Nanobody recognition of a HicB-like antitoxin surface

A protein surface that mixes carboxylates with exposed hydrocarbon makes competing demands on a binder, which must cover the nonpolar groups while leaving each charge either water or a polar partner. The target here, a bacterial protein containing a HicB-like antitoxin domain, presents such a surface across its strands, loops and helical residues. The binder is a nanobody of 115 residues.

Target sequence: MSKLQYPFNISVLPPEEGGGYLIEFPDLPGCISDGETIDEAIANGKDALFCWIETSKQYGDEVPQPRSINNASCNAQ

Starting nanobody sequence: QVQLQESGGGLVQAGGSLRLSCAVSGISDTKAPYYWYRQAPGKQRELVAIIYLAFYRRYADSAKGRFTISRDNTKNTVYLQMDNLKPEDTAVYYCNADKKASYYWGQGTQVTVSS

Predicted complex (target, then binder):
Amino acid sequence: MSKLQYPFNISVLPPEEGGGYLIEFPDLPGCISDGETIDEAIANGKDALFCWIETSKQYGDEVPQPRSINNASCNAQ
Amino acid sequence: QVQLQESGGGLVQAGGSLRLSCAVSGISDTKAPYYWYRQAPGKQRELVAIIYLAFYRRYADSAKGRFTISRDNTKNTVYLQMDNLKPEDTAVYYCNADKKASYYWGQGTQVTVSS
Repeated sequence: MSKLQYPFNISVLPPEEGGGYLIEFPDLPGCISDGETIDEAIANGKDALFCWIETSKQYGDEVPQPRSINNASCNAQ
Repeated sequence: QVQLQESGGGLVQAGGSLRLSCAVSGISDTKAPYYWYRQAPGKQRELVAIIYLAFYRRYADSAKGRFTISRDNTKNTVYLQMDNLKPEDTAVYYCNADKKASYYWGQGTQVTVSS
């Protein structure tokens, strides 16, 4: 399991998406998941994060460092 | 088994359009994320577009406004509509899907954009 702390965004999925929560990692393009509860979304997100990093290493890609907090599109409202 | 088969590539002049198709089998989850990636000669692969859930769509900066990802669940097919093509879009385009934290890749389809 990676020890790095990547920032993530959690957002509410509307009923037409089946409800629940979306998690995405702005520093890791394509690292996304969802869950019916926030806890499930975080757990699924950690699994997606692990697999994203392992796949990136398998193809010899550079793994981005956690840095893009200002570009997370997080709304504090 | 999960299989992804890309088609629709080819040679096109700059300013032209192509529609790529990705036929999917072995995945029936309509919410699963699907991706288009591309890889130009001598470069690392790059993410082009994501389709996820009913309304989640994301694009690389180089694709915004020109490319559109879509899905037809009745045909189990994901599309990438590419408009206003430029020579720098020349690459092999790959379809990719995530199922249970496992990524599945197609064979790729060549897109060549001449000036």

Nothing here is measured: the structures and the effects on binding are all computed predictions. Residues are numbered sequentially along each chain, without an antibody numbering scheme.

In the starting model, the nanobody's CDR2 loop covers the target's strands. Its Tyr52 lies against target Leu22, Ile32 and Ser33 and hydrogen bonds to Asp34, while its Tyr56 shares Leu22 and Ile32 and bonds to Glu24. In CDR3, Tyr103 rests on the target's helical Cys51 and Thr55, and framework residues Arg45 and Trp105 meet target Tyr59.

With I50N/Y103W, predicted binding to the target drops. Binder Ile50 originally grazes target Gly30 and Ile32. Asparagine makes that spot polar, while tryptophan asks for more room beside the helix. The variant has no reliable pose, so neither mutation can be singled out.

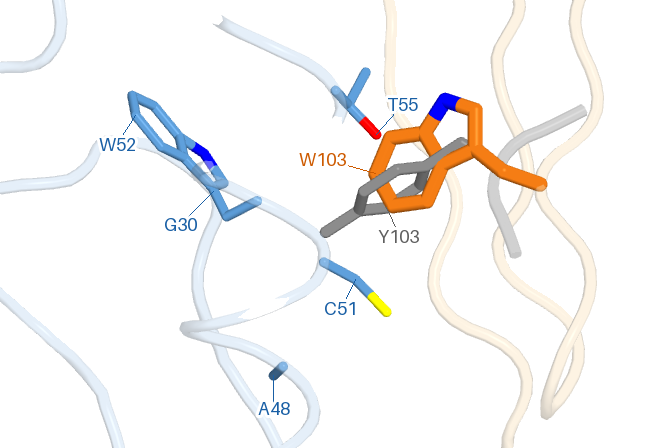
Y103W, overlaid on the earlier pose, with the old side chain gray, the new one orange and target residues, including Cys51, Trp52 and Thr55, blue. Dashes in these pictures mark polar contacts in a single prediction; the text counts only contacts that most of the models share.

Y35F/Y52V/A54I/Y56H is computed to be unfavorable for binding. The binder gives up tyrosines that hydrogen bond to the target's Gly30 backbone, Asp34 and Glu24. Losing their hydroxyls together could be costly, although the model is too uncertain to show what replaces them.

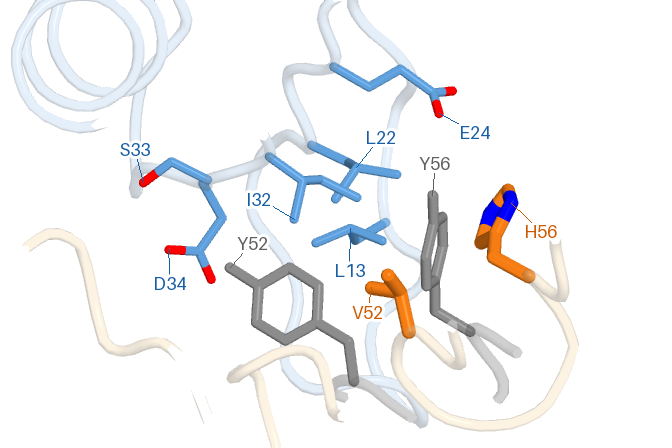
Y52V and Y56H beside target Leu22, Glu24, Ile32 and Asp34.

Given Y52P/Y103M, the model expects diminished binding. Aromatic rings disappear from both the strand contact and the helix contact, and proline also restricts the CDR2 backbone. No dependable complex emerges to separate these effects.

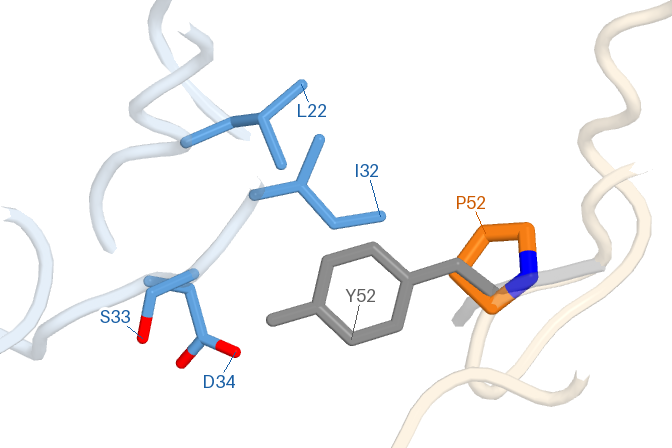
Y52P, overlaid on the earlier pose, near target Leu22, Ile32, Ser33 and Asp34.

For L53I/Y103W, predicted binding goes down. Binder Leu53 touches target Leu13, and isoleucine moves its branch closer to the backbone. Tryptophan at 103 again accompanies an unresolved pose, which casts suspicion on its bulk without isolating it.

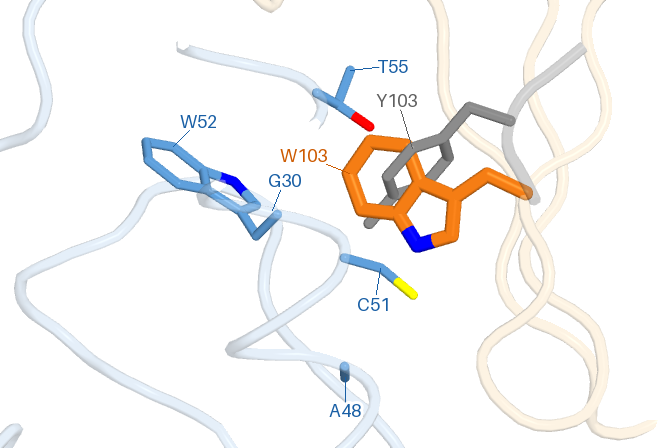
Y103W among target Ala48, Cys51, Trp52 and Thr55.

Here Y52Q lowers modelled binding. This mutation alone is enough to leave the nanobody without a convincing placement. Glutamine can form hydrogen bonds but offers little hydrocarbon to target Leu22 and Ile32, suggesting that nonpolar coverage matters at binder position 52.

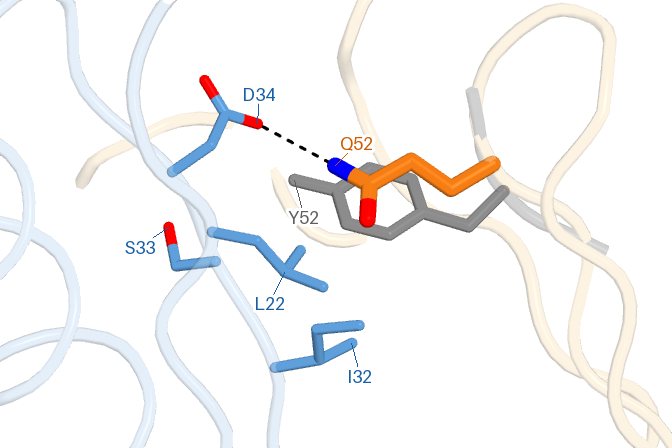
Y52Q facing target Leu22, Ile32, Ser33 and Asp34.

Once Y52L/L53A/A101T/Y103Q is made, the predicted interaction is undermined. The binder side chains facing target Ile32 and Leu13 shrink together, while CDR3 changes beside target Asp47, Cys51 and Thr55. With no trustworthy structure, the result says little about any individual substitution.

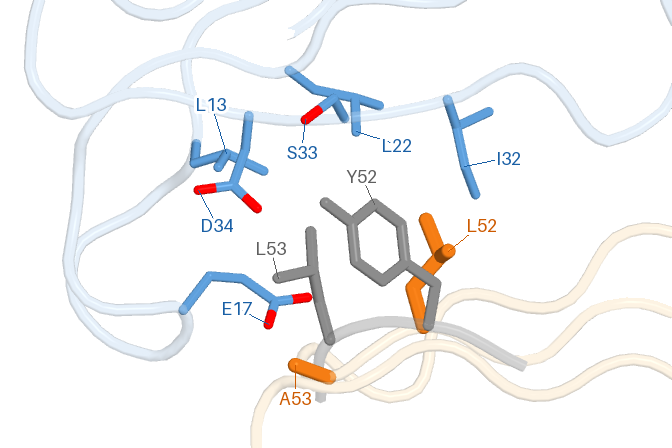
Y52L and L53A, overlaid on the earlier pose, near target Leu13, Leu22 and Ile32.

Computed binding drops with Y35R/L53P/F55H/A101G. The mutations replace the binder's tyrosine at target Gly30, its leucine at Leu13 and its phenylalanine along Glu16 and Glu17. Proline and glycine may also alter loop shape, but the new contacts cannot be established.

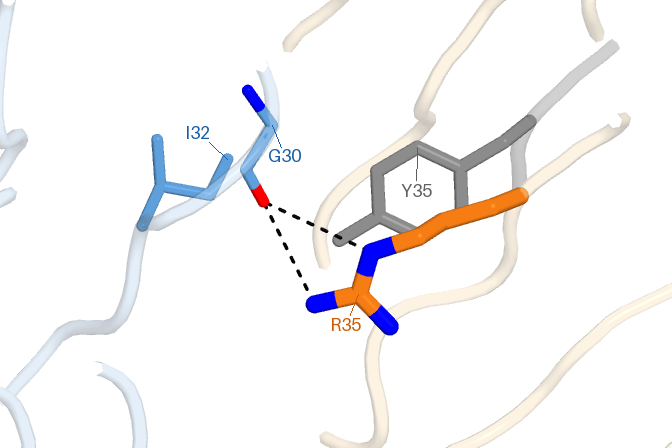
Y35R beside target Gly30 and Ile32.

Against this target, K31E/I50Y/Y52M/Y103F is predicted to be unfavorable. Binder Lys31 hydrogen bonds to the backbone of target Glu17, so glutamate brings negative charge toward an acidic loop. Tyrosine at binder position 50 might also crowd target Ile32. Both explanations remain conjecture because the pose is unsettled.

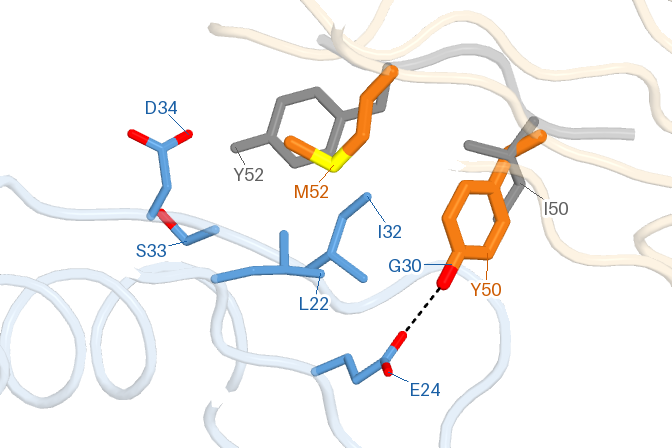
Y52M and I50Y near target Leu22, Gly30, Ile32 and Asp34.

Given Y52F/R58T, the model expects essentially unaltered binding. Phenylalanine loses the hydrogen bonds to target Asp34 but still covers Leu22, Ile32 and Ser33. Binder Thr58 gives up a marginal contact with target Glu24, and binder Trp105 gains one with Thr55. Compared with Y52Q, this suggests that the tyrosine's nonpolar body matters more than its hydroxyl. The variant is not carried forward.

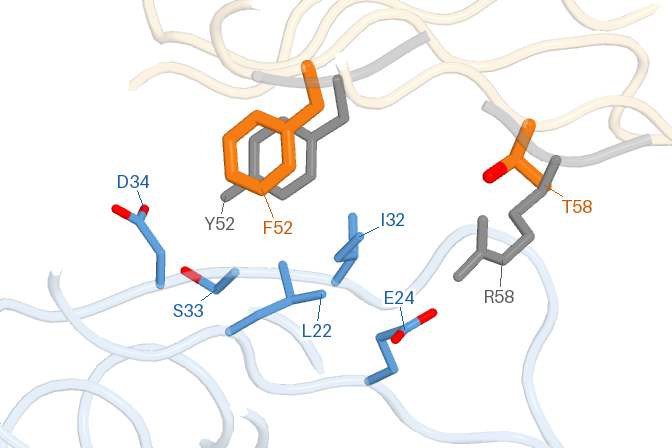
Y52F and R58T with target Leu22, Glu24, Ile32 and Asp34.

In the case of Y103P, predicted binding stays about where it was. Proline abandons the ring's contact with target Cys51 and only brushes Thr55, while binder Lys100 gains a salt bridge to target Asp47. Either the ring contributes little or the new ion pair compensates. Tyr103 is retained.

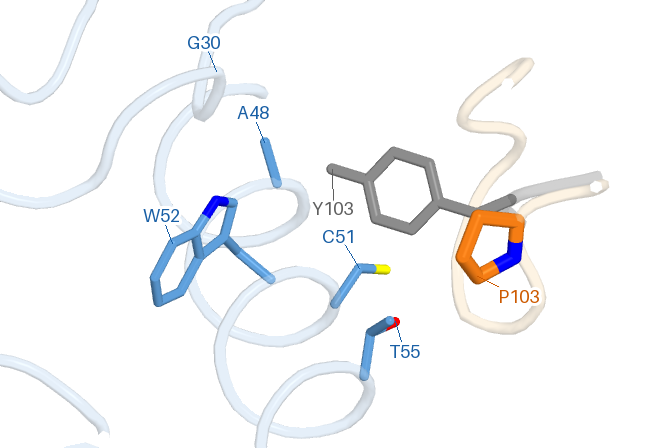
Y103P near target Cys51, Trp52 and Thr55.

Here A101I keeps modelled binding roughly steady. Binder Ala101 only skims target Asp47 and Cys51, and isoleucine finds no lasting partner. The extra hydrocarbon apparently goes unused, and the mutation is set aside.

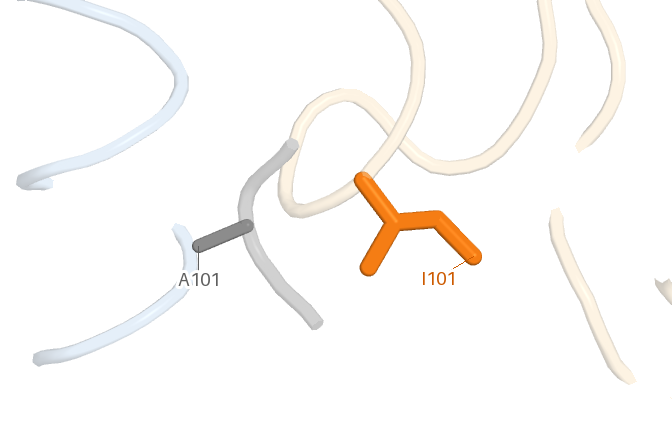
A101I, with the old binder overlaid on the new pose and no target residue close enough to draw.

Once Y35V/Y52P/L53K/Y56F is made, the computed interaction weakens. The binder loses the side chains that bond to target Gly30, Asp34 and Glu24, and a charge replaces the leucine beside target Leu13. Any of these could contribute, as the model cannot place the variant securely. The starting sequence remains the best design so far.

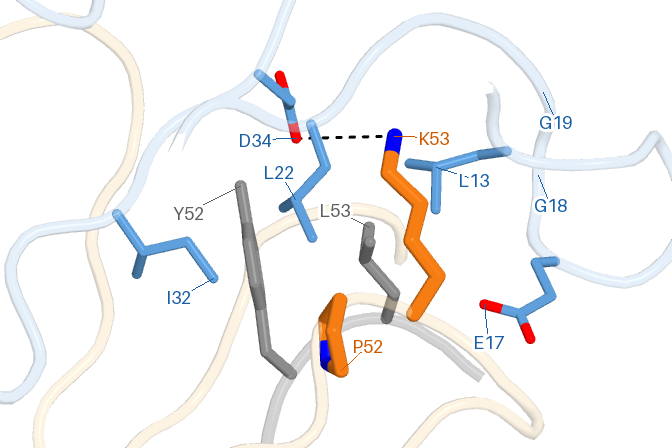
L53K and Y52P near target Leu13, Glu17, Leu22 and Ile32.

With A54L/D98Q, predicted binding rises. Binder Leu54 keeps the backbone hydrogen bond to target Glu17 and now also lies against that residue. Binder Gln98 lightly touches target Ile32 and Ala48, where aspartate had no stable contact, and Trp105 settles against target Thr55. Added packing and the removal of a negative charge near an acidic surface are both plausible causes. The pair is carried forward in the new best design so far.

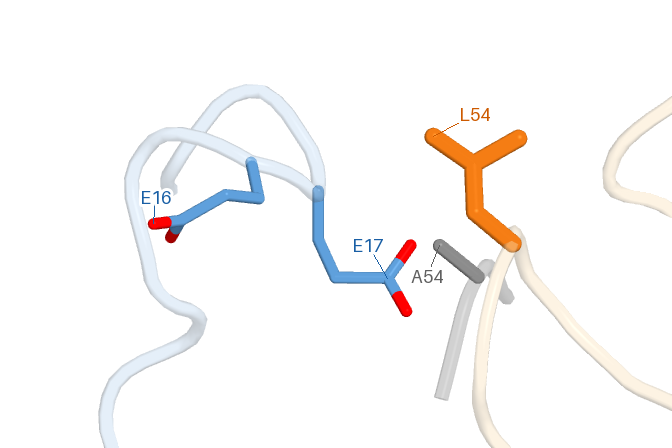
A54L alongside target Glu16 and Glu17.

On that background, P33R/K99L/A101T/Y103Q is computed to be favorable. Binder Arg33 reaches target Ile32 and Ala48, which proline did not, making packing contacts rather than a salt bridge. Binder Thr101 extends the alanine's contact with target Asp47 to Phe50. Binder Gln103 hydrogen bonds to target Thr55, replacing a ring that by now lay against Cys51 and Trp52. Position 99 makes no steady contact before or after.

The pose also shifts: binder Lys31 leaves the target's Glu17 backbone for a salt bridge with Asp34, and binder Ile50 closes onto target Gly30. No single mutation can claim the gain, and A101T and Y103Q have already appeared in a weaker variant with different partners. All four pass into the best design so far.

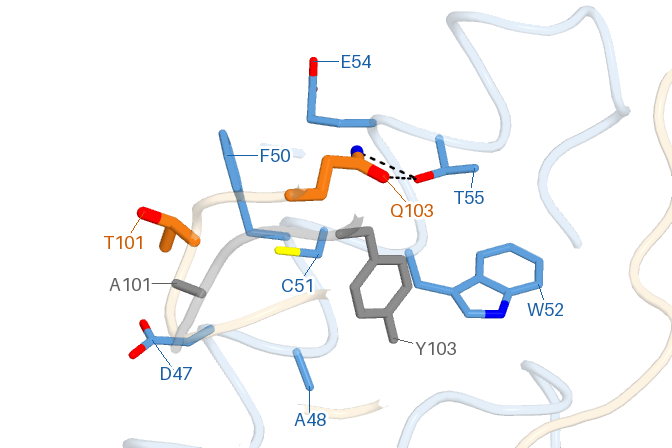
Y103Q and A101T against target Asp47, Phe50, Cys51 and Thr55.

Given R33A/Y52F, the model expects binding to diminish relative to that design. Alanine no longer reaches target Ile32 and Ala48, while phenylalanine keeps the ring's packing but loses its hydrogen bond to Asp34. Among other rearrangements, binder Arg58 loses a salt bridge to target Glu24 and Arg45 gains one to target Asp61. The earlier tolerance of Y52F points toward the loss of Arg33, though that comparison involves a different pose. Neither mutation is kept.

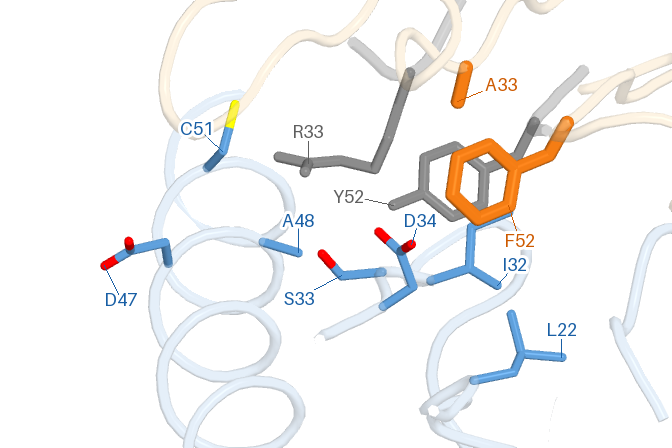
Y52F and R33A near target Ile32, Asp34 and Ala48.

For Y52L, predicted binding goes up. Leucine holds on to target Ile32, Ser33 and Asp34 while giving up Leu22 and the tyrosine's hydrogen bond. Binder Leu53 now bonds through its backbone to target Asp34 and touches Asn44, and binder Ile50 gains packing against Ile32. In exchange, binder Lys31 releases Asp34 and Arg33 releases Ile32. A smaller nonpolar side chain may let CDR2 settle closer, so that its backbone supplies the polar partner. The same mutation belonged to a weaker variant that also removed Leu53, so its benefit may depend on its surroundings. Here it is kept.

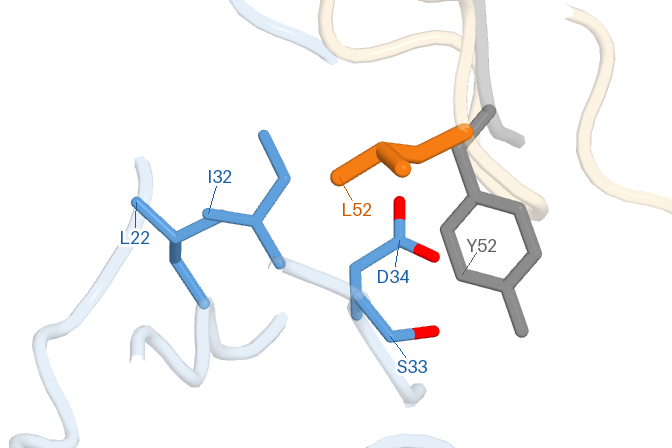
Y52L, with the old binder overlaid on the new pose, near target Leu22, Ile32, Ser33 and Asp34.

The best design overall carries P33R/Y52L/A54L/D98Q/K99L/A101T/Y103Q. It is predicted to bind far better than the starting nanobody, although its modelled interface is only moderately certain.

Final nanobody sequence: QVQLQESGGGLVQAGGSLRLSCAVSGISDTKARYYWYRQAPGKQRELVAIILLLFYRRYADSAKGRFTISRDNTKNTVYLQMDNLKPEDTAVYYCNAQLKTSQYWGQGTQVTVSS

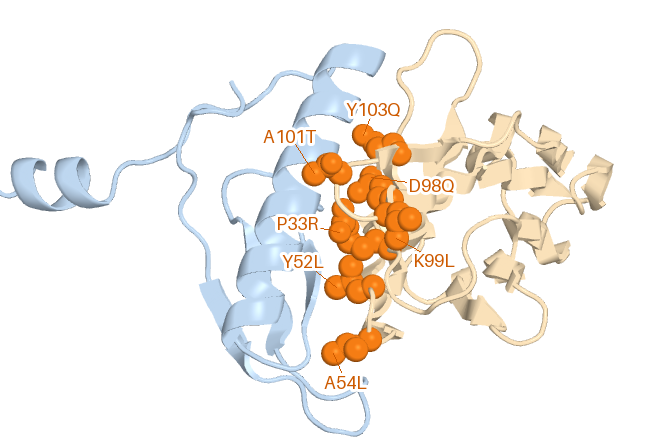
The whole final complex, with the target pale blue, the binder pale orange and side chains that differ from the start as orange spheres.

The predictions favor a binder that covers target Ile32 with nonpolar side chains and offers polar partners to the nearby carboxylates. Binder Ile50 and Leu52 supply that cover, and leucine at 52 is the only improvement isolated by a single mutation. The backbones of binder Leu53 and Leu54 hydrogen bond to target Asp34, while the two residues also lie against Asn44 and the stretch from Asp34 to Glu36, respectively. Binder Tyr56 covers target Leu13, Glu17 and Leu22, and binder Arg58 pairs with Glu24.

Along the target's helix, the favored arrangement places a long Arg33 against Ala48, a compact Thr101 against Asp47 and Phe50, and neutral Gln98 and Gln103 beside Cys51, with Gln103 also bonding to Thr55. These choices are supported as groups. Framework Arg45 and Trp105 complete the interface around target Tyr59.

The clearest thing to avoid is polar glutamine at binder position 52. The predictions also disfavor, less specifically, combinations that put proline into CDR2, enlarge position 103 to tryptophan, trim Arg33 to alanine or replace several strand-facing residues at once.